The target was a gamma-glutamylcyclotransferase family protein from Planococcaceae.

Target sequence: MLLFVYGTLKQGGKYHCYLEEAELVEERAMAKGSLYDTEMGYPAMVLASEGQVEGEIYNVPEVLWPALDYLEDYSGNPEIDLYDKKKIQVKVDGKVVETLAYLAKDKNLLKTPIPTGKWEVSYSAV

Starting minibinder: SVEREARLYASVYQLLRMQLAQLRADEEEARRTGRLTPAARRRFERKFARLEEALRNARELMRAFERRFGGAAGEILANFNR

A model of the two together, with the target as the first chain:
Amino acid sequence: MLLFVYGTLKQGGKYHCYLEEAELVEERAMAKGSLYDTEMGYPAMVLASEGQVEGEIYNVPEVLWPALDYLEDYSGNPEIDLYDKKKIQVKVDGKVVETLAYLAKDKNLLKTPIPTGKWEVSYSAV
Amino acid sequence: SVEREARLYASVYQLLRMQLAQLRADEEEARRTGRLTPAARRRFERKFARLEEALRNARELMRAFERRFGGAAGEILANFNR
Repeated sequence: MLLFVYGTLKQGGKYHCYLEEAELVEERAMAKGSLYDTEMGYPAMVLASEGQVEGEIYNVPEVLWPALDYLEDYSGNPEIDLYDKKKIQVKVDGKVVETLAYLAKDKNLLKTPIPTGKWEVSYSAV
Repeated sequence: SVEREARLYASVYQLLRMQLAQLRADEEEARRTGRLTPAARRRFERKFARLEEALRNARELMRAFERRFGGAAGEILANFNR
């Protein structure tokens, strides 16, 4: 199953090791929406008719999903789920592919807009 | 290949064990700081149940894989009982 990643799971990101055994399908893909800094060391994405979020597409083996789902549900607040896993449309070289993505569930995650739509993975390395 | 698939299962199993260890540490920290409310206990219980089920499923896949291919798969998988 395809997964669009836009934050800490990207190449060079803090949690990219979770995808080391997954196939990288597209190194650069764009989804319509807005990206926010949660101010907790990770970003959050929402779908929108405007804006672009830059990310990567992986082909995720079935056995890996429980670990990814747990990672994206882990917030530091044990009483609240932070993300939903939903199907989205993603553009690659002018073509549209359907992927899963982890999207913000709680509006309180949407602290600071990232107008570029691109999470800088180098900030999470140290 | 058989070796690549074995590495996948081993990797997934180790990720889940790491997550379980972190969840135990988080529960203990909540207990120490007085933040282990009834609602927090229920959330921890759900998270424990999900990870433990995922670990059981990963073990079953590895056992089925080992039965099919033996040898090289057995060597890679031998470290999961630590």

Every structure and outcome here reflects a computer prediction of the interface, with nothing measured at the bench.

The first round changed the binder's arginine 7 to valine and alanine 39 to aspartate, a pair expected to hurt badly. Arg7, on the first helix, had only grazed the target's Glu21, while Ala39, on the second, had no regular partner. The variant could not be placed reliably on the target. Making the binder more negative may have suited this acidic surface poorly, but neither change was tested alone. The starting design remained the parent.

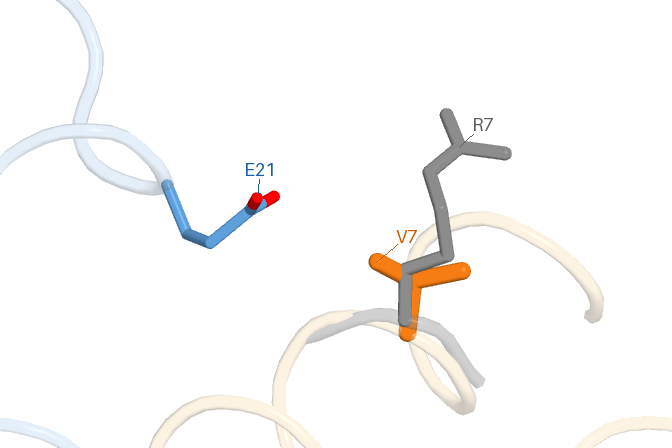
Arginine 7 to valine near the target's Glu21, with the old side chain in gray, the new one in orange and target residues in blue. These views use one predicted model apiece and draw its polar contacts as dashes; the text counts only contacts that most of the models share.

Round two changed leucine 8 to lysine and was expected to hurt a great deal. From the binder's first helix, Leu8 had rested against the target's Glu21, Pro61 and Val63. With lysine, no trustworthy binding arrangement emerged. Although lysine could in principle pair with glutamate, its charge was probably unwelcome beside the nonpolar proline and valine.

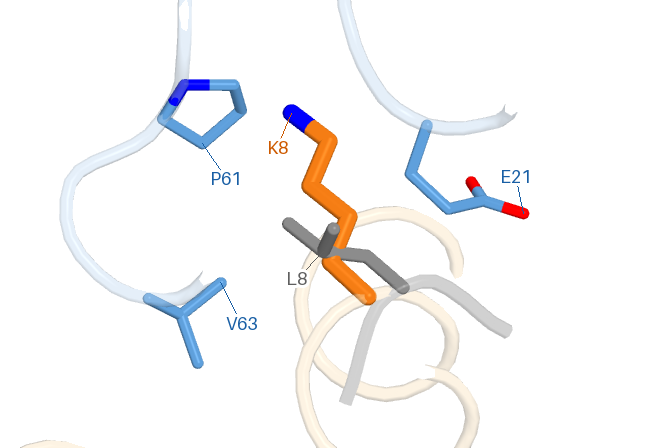
Leucine 8 to lysine, with the target's Glu21, Pro61 and Val63.

Next came methionine 18 to arginine and arginine 43 to methionine, together expected to make little difference. Binder position 18 lost its contact with the target's Tyr18, and position 43 let go of the target's Pro78 and Glu79. New packing elsewhere, of binder Ser11 on target Glu21 and binder Arg50 on target Tyr70, may have compensated. Neither change was kept.

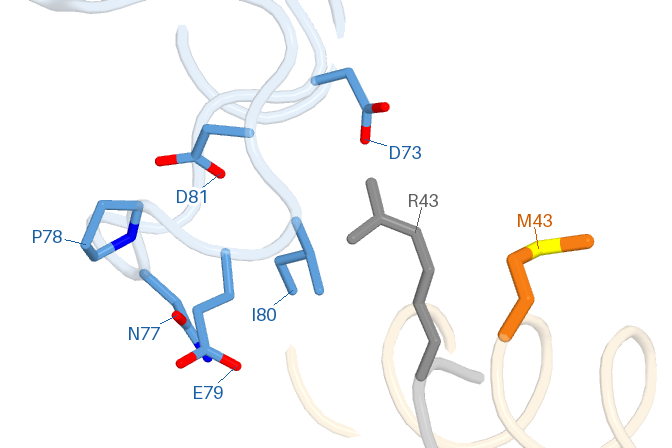
Arginine 43 to methionine beside the target loop containing Pro78 and Glu79.

Changing phenylalanine 44 to valine and alanine 54 to isoleucine, both on the second helix, was expected to neither help nor hurt. Neither side chain at binder position 44 held a consistent contact, and Ile54 met the target's Pro66 as alanine had. Elsewhere, binder Leu8 reached target Leu64, while binder Asp26 lost its hold on target Tyr74. The parent stayed as it was.

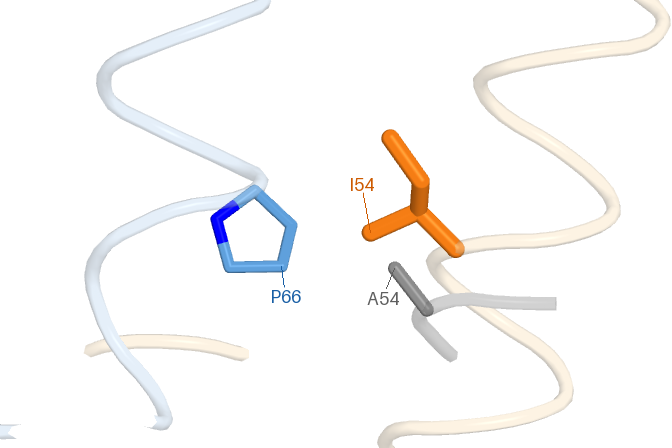
Alanine 54 to isoleucine next to the target's Pro66.

In round five, glutamine 19 to isoleucine was expected to hurt severely. Gln19, on the binder's first helix, had hydrogen bonded to the target's Tyr18 and the backbone of Ala67 while lying against Ala67 and Tyr70. Isoleucine's side chain cannot form hydrogen bonds, a plausible reason why the variant found no dependable position on the target.

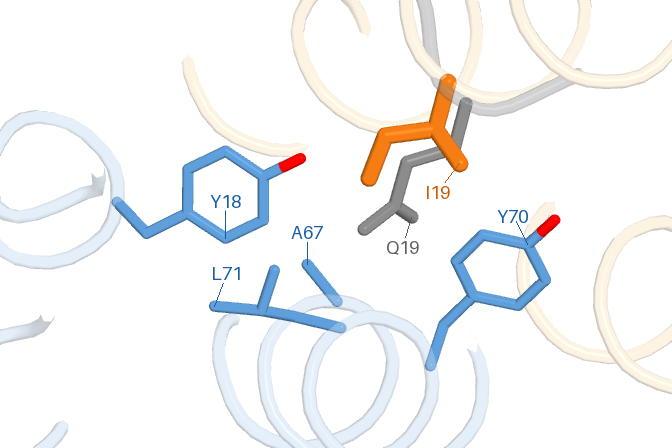
Glutamine 19 to isoleucine among the target's Tyr18, Ala67, Tyr70 and Leu71.

Round six changed arginine 43 to asparagine, which was expected to help. The shorter side chain preserved both the packing against the target's Pro78 and the hydrogen bond to its backbone, though it no longer touched Glu79. Around it, binder Thr37 and Ala39 settled against target Glu79, and binder Ala40 against Pro78. A compact polar residue may have let this end of the second helix sit closer to the target loop while keeping a bond that methionine had lost. Despite giving up the contacts of binder Met18 and Asp26, this variant became the parent.

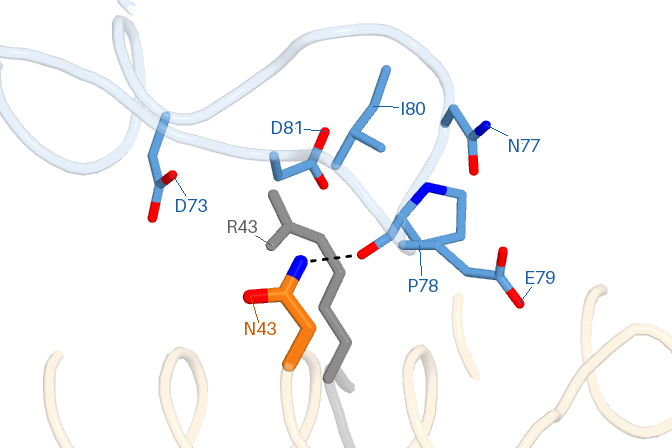
Arginine 43 to asparagine, with the target's Pro78, Glu79 and neighboring residues.

With Asn43 in place, leucine 8 to phenylalanine and valine 12 to methionine were expected to hurt sharply. The original residues, a turn apart on the first helix, had together covered the target's Glu21, Pro61, Val63 and Leu64. The variant gave no convincing complex. Both replacements were hydrophobic but larger, suggesting crowding, though either could have been responsible.

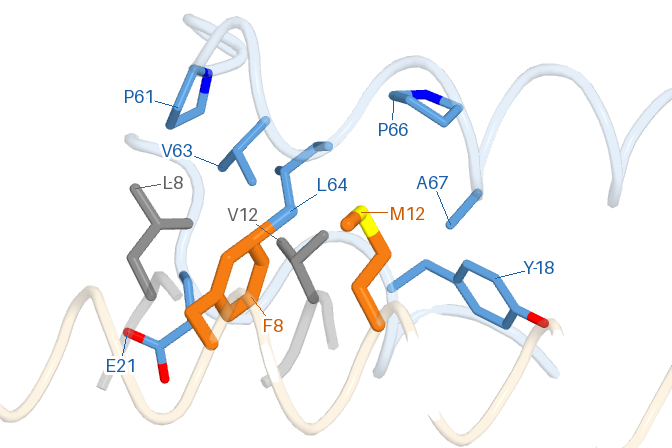
Leucine 8 to phenylalanine and valine 12 to methionine near the target's Glu21, Pro61, Val63 and Leu64.

Round eight paired arginine 4 to glutamate with lysine 47 to histidine and was expected to hurt. Binder Arg4 had brushed the target's Glu21, a contact that glutamate did not maintain. On the second helix, Lys47 had formed a salt bridge with target Asp81 and a hydrogen bond to the backbone of Asp73. His47 made neither, although it lay against the target's Tyr70, Asp73 and Tyr74. Both changes removed positive charge near acidic residues, so either may have contributed.

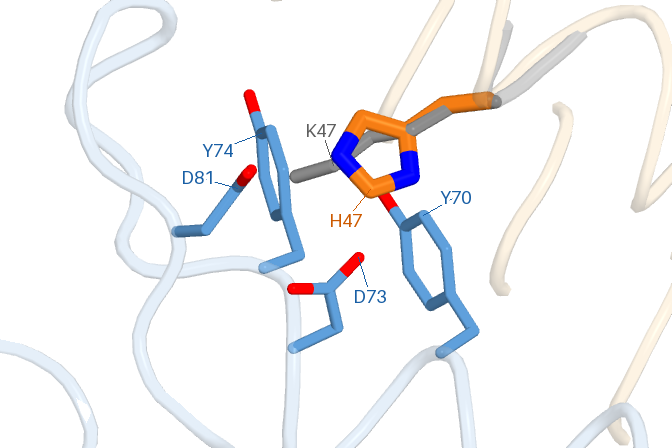
Lysine 47 to histidine, with the target's Tyr70, Asp73, Tyr74 and Asp81.

Glutamine 19 to tyrosine, in round nine, was expected to hurt greatly. The parent's glutamine had linked the target's Tyr18 and Ala67 through hydrogen bonds, whereas the variant's placement was too uncertain to interpret. Tyrosine can also hydrogen bond, but its hydroxyl sits beyond a large, rigid ring that probably fitted this site poorly.

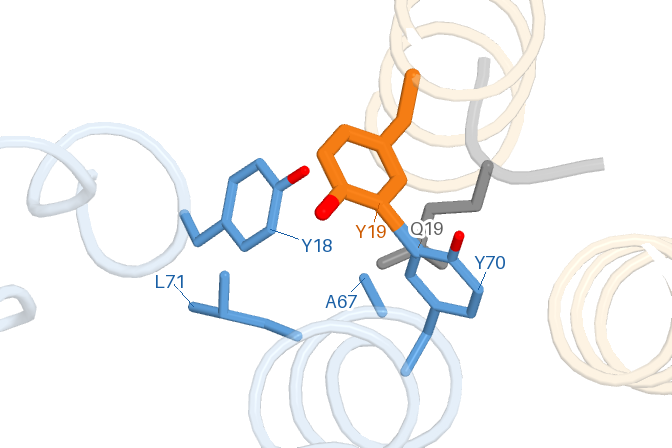
Glutamine 19 to tyrosine beside the target's Tyr18, Ala67, Tyr70 and Leu71.

Round ten changed leucine 51 to isoleucine on the second helix, and the expectation was that it would hurt. Both side chains touched the target's Tyr70, but nearby the salt bridge to target Asp81 passed from binder Lys47 to binder Arg46. Isoleucine branches closer to the backbone and may have nudged the helix, though the contacts offered no clear explanation.

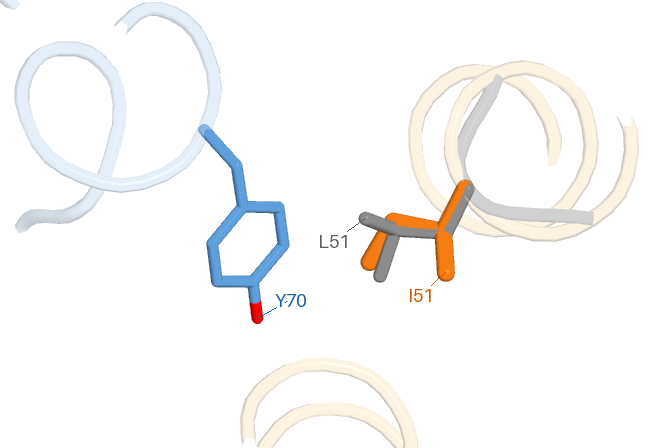
Leucine 51 to isoleucine against the target's Tyr70.

The following change, leucine 8 to valine, was also expected to hurt. Valine still met the target's Glu21 and Pro61 but fell short of Val63, and farther away binder Thr37 lost its hydrogen bond to target Glu79. Alongside the earlier variants at position 8, this suggested that both leucine's reach and its nonpolar character mattered.

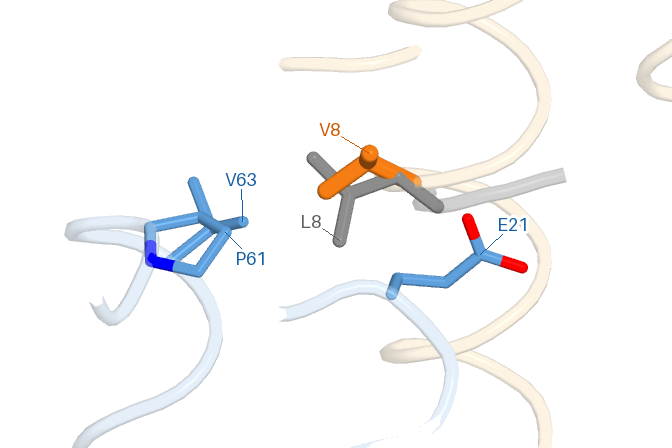
Leucine 8 to valine, with the target's Glu21, Pro61 and Val63.

In round twelve, arginine 50 to lysine was expected to hurt badly. From the binder's second helix, Arg50 had formed salt bridges with the target's Asp69 and Asp73. Lysine held only Asp73, and binder Gln19, Leu23 and Thr37 also lost contacts. Since the charge was unchanged, the likelier difference was arginine's broad, flat tip, which can span more surface than lysine's small amino group.

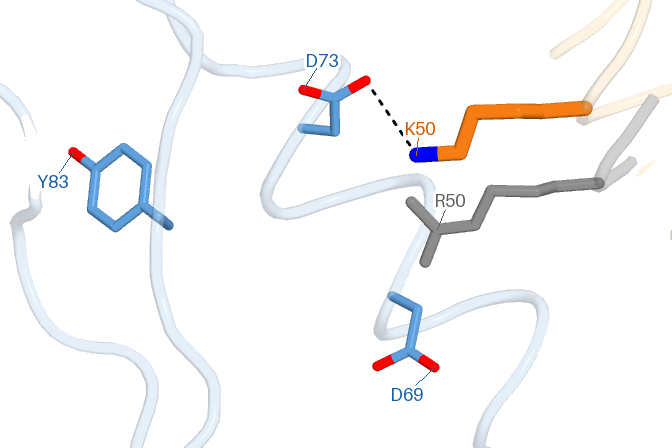
Arginine 50 to lysine near the target's Asp69, Asp73 and Tyr83.

Leucine 16 to tyrosine and glutamine 19 to serine came together and were expected to leave binding about the same. Ser19 retained the hydrogen bond to the target's Tyr18. The bond to the backbone of target Ala67 passed to binder Tyr16, where leucine had only packed against Pro66 and Ala67. The binder shifted on the target, and the pair seemed to share glutamine's old job. The Asn43 design remained the parent.

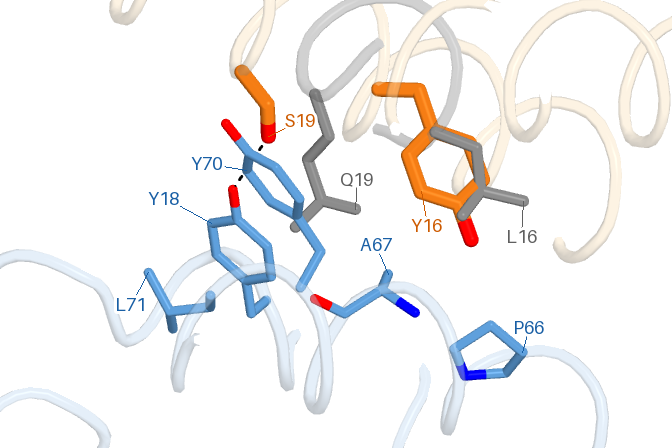
Leucine 16 to tyrosine and glutamine 19 to serine, with the target's Tyr18, Pro66, Ala67 and Tyr70.

Round fourteen brought lysine 47 to tyrosine and alanine 58 to isoleucine, a combination expected to help. Tyr47 lay against the target's Tyr70 and Tyr74 and replaced the salt bridge to Asp81 with a hydrogen bond. Farther along the second helix, Ile58 just reached target Val63, where alanine had made no lasting contact. Binder Leu23 and Asp26 also engaged target Tyr74. An aromatic ring plausibly suited this tyrosine-rich patch, but the credit belonged to the pair, and both changes entered the parent.

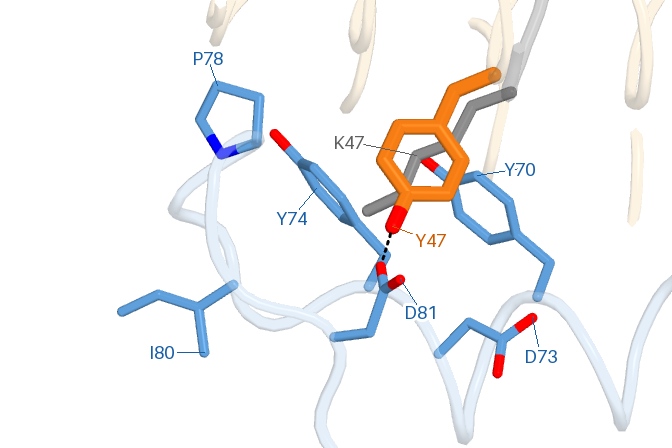
Lysine 47 to tyrosine among the target's Tyr70, Asp73, Tyr74 and Asp81.

Little effect was expected from the next pair, leucine 15 to tyrosine and leucine 61 to isoleucine. Binder Leu15 had touched the target's Tyr18 and Ala67. Tyrosine kept Tyr18 and traded Ala67 for Cys17, hydrogen bonding to its backbone, while binder Met18 lost contact with target Tyr18. Binder position 61 stayed at the fringe of target Val63. The gains and losses apparently balanced, and neither change was carried forward.

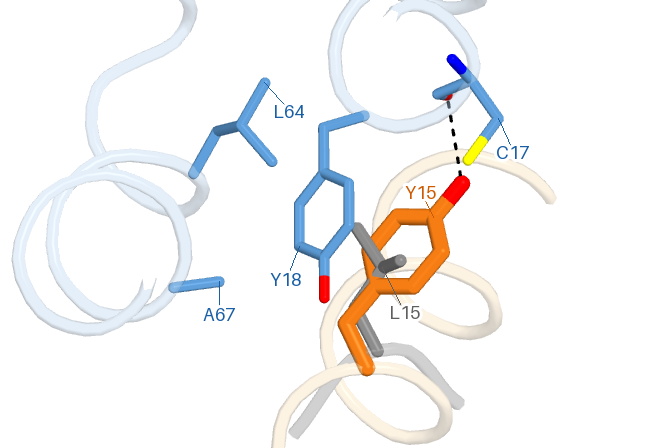
Leucine 15 to tyrosine beside the target's Cys17, Tyr18, Leu64 and Ala67.

Round sixteen changed arginine 50 to tyrosine and phenylalanine 69 to histidine, and was expected to help. Binder position 50 gave up its salt bridge with the target's Asp73, instead laying a ring against Pro66 and Tyr70 and hydrogen bonding to the Pro66 backbone. Positive charge was therefore dispensable here, perhaps because a flat ring offered packing that lysine could not. Binder position 69 had no persistent target contact before or after, making Tyr50 the likelier contributor, though it was not tested alone. Both changes joined the parent.

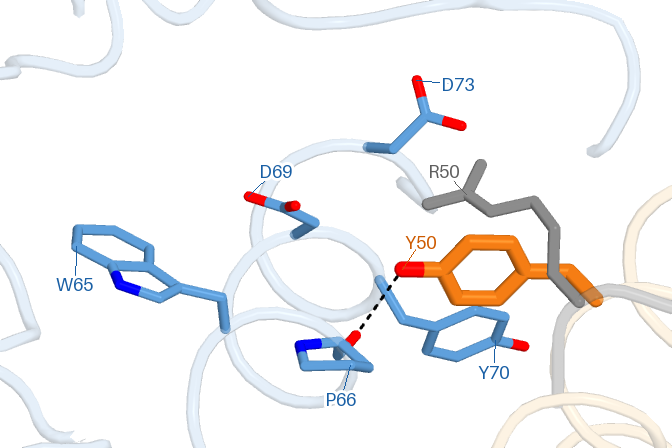
Arginine 50 to tyrosine, with the target's Pro66, Asp69, Tyr70 and Asp73.

Arginine 46 to alanine followed and was expected to hurt. On the binder's second helix, Arg46 had formed salt bridges with the target's Asp73 and Asp81, whereas alanine merely skimmed Ile80. Binder Leu23 and Asp26 also came away from target Tyr74. A new hydrogen bond from binder Tyr50 to target Asp69 apparently could not offset the lost charge pairing, so Arg46 stayed.

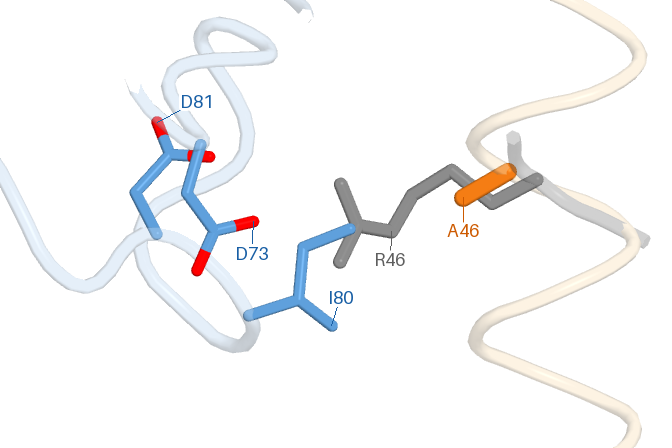
Arginine 46 to alanine near the target's Asp73, Ile80 and Asp81.

In round eighteen, tyrosine 47 to lysine and tyrosine 50 to phenylalanine were expected to be roughly neutral. Lys47 kept contact with the target's Tyr70 but lost Tyr74, Pro78 and a hydrogen bond to Asp73. Phe50 still covered target Pro66 and Tyr70 without the backbone hydrogen bond. This suggested that the ring mattered more than the hydroxyl at position 50, and that Tyr47 was not essential in this setting. The parent kept both tyrosines.

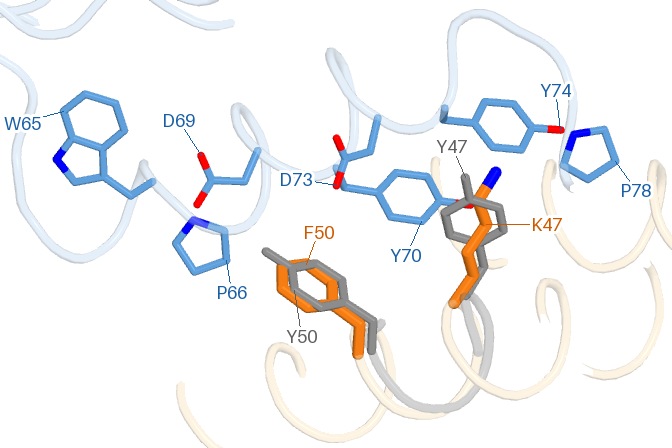
Tyrosine 47 to lysine and tyrosine 50 to phenylalanine, with the target's Pro66, Tyr70, Asp73, Tyr74 and Pro78.

Leucine 51 to tyrosine, in round nineteen, was expected to hurt severely. Leucine had simply rested on the target's Tyr70, and tyrosine added a hydrogen bond to that residue's backbone as well as packing against Pro66. However, binder Gln19 lost its hydrogen bond to target Tyr18, and binder Tyr47 came off Tyr70. The larger ring probably made its contacts at its neighbors' expense, and it was not kept.

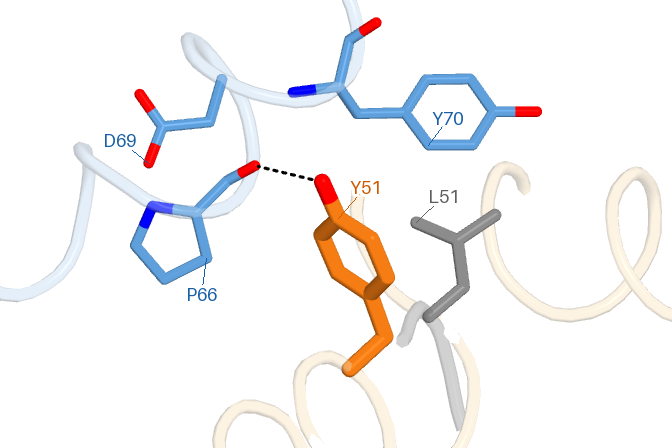
Leucine 51 to tyrosine beside the target's Pro66, Asp69 and Tyr70.

The best design overall was the parent from round sixteen, which had a confidently predicted interface and was expected to bind far better than the start. It carried arginine 43 to asparagine, lysine 47 to tyrosine, arginine 50 to tyrosine, alanine 58 to isoleucine and phenylalanine 69 to histidine.

Final sequence: SVEREARLYASVYQLLRMQLAQLRADEEEARRTGRLTPAARRNFERYFAYLEEALRNIRELMRAFERRHGGAAGEILANFNR

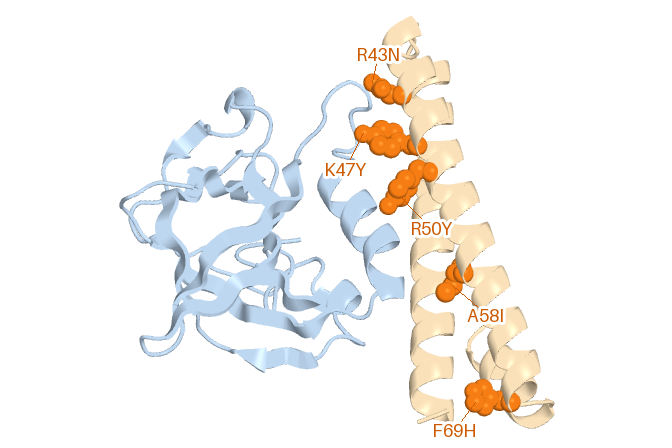
The final complex, with the target in pale blue, the binder in pale orange and side chains that differ from the start as orange spheres.

On the binder's first helix, the predictions favored moderately sized nonpolar residues, Leu8 and Val12, over the target's Pro61, Val63 and Leu64. They also favored hydrogen bonds to the target's Tyr18 and Ala67 backbone, supplied by Gln19 or, about equally well, by Ser19 together with Tyr16.

On the second helix, they favored a compact polar Asn43 at the target's Pro78, a positive Arg46 between the target's Asp73 and Asp81, and Leu51 against the target's Tyr70. The leading designs placed an aromatic ring at binder position 50, across target Pro66 and Tyr70. With such a ring present, position 47 appeared to accept either tyrosine or lysine. Any separate benefit from binder Ile58 or His69 remained unresolved.

The binder changes that the predictions argued against were lysine or valine at 8, joint enlargement of 8 and 12, isoleucine or tyrosine at 19, alanine at 46, lysine at 50, and isoleucine or tyrosine at 51. Paired changes that added an acidic residue while removing positive charge also fared poorly. Overall, the predictions favored side chains that fitted their own patch of this acidic, tyrosine-rich surface while leaving the key contacts around them intact.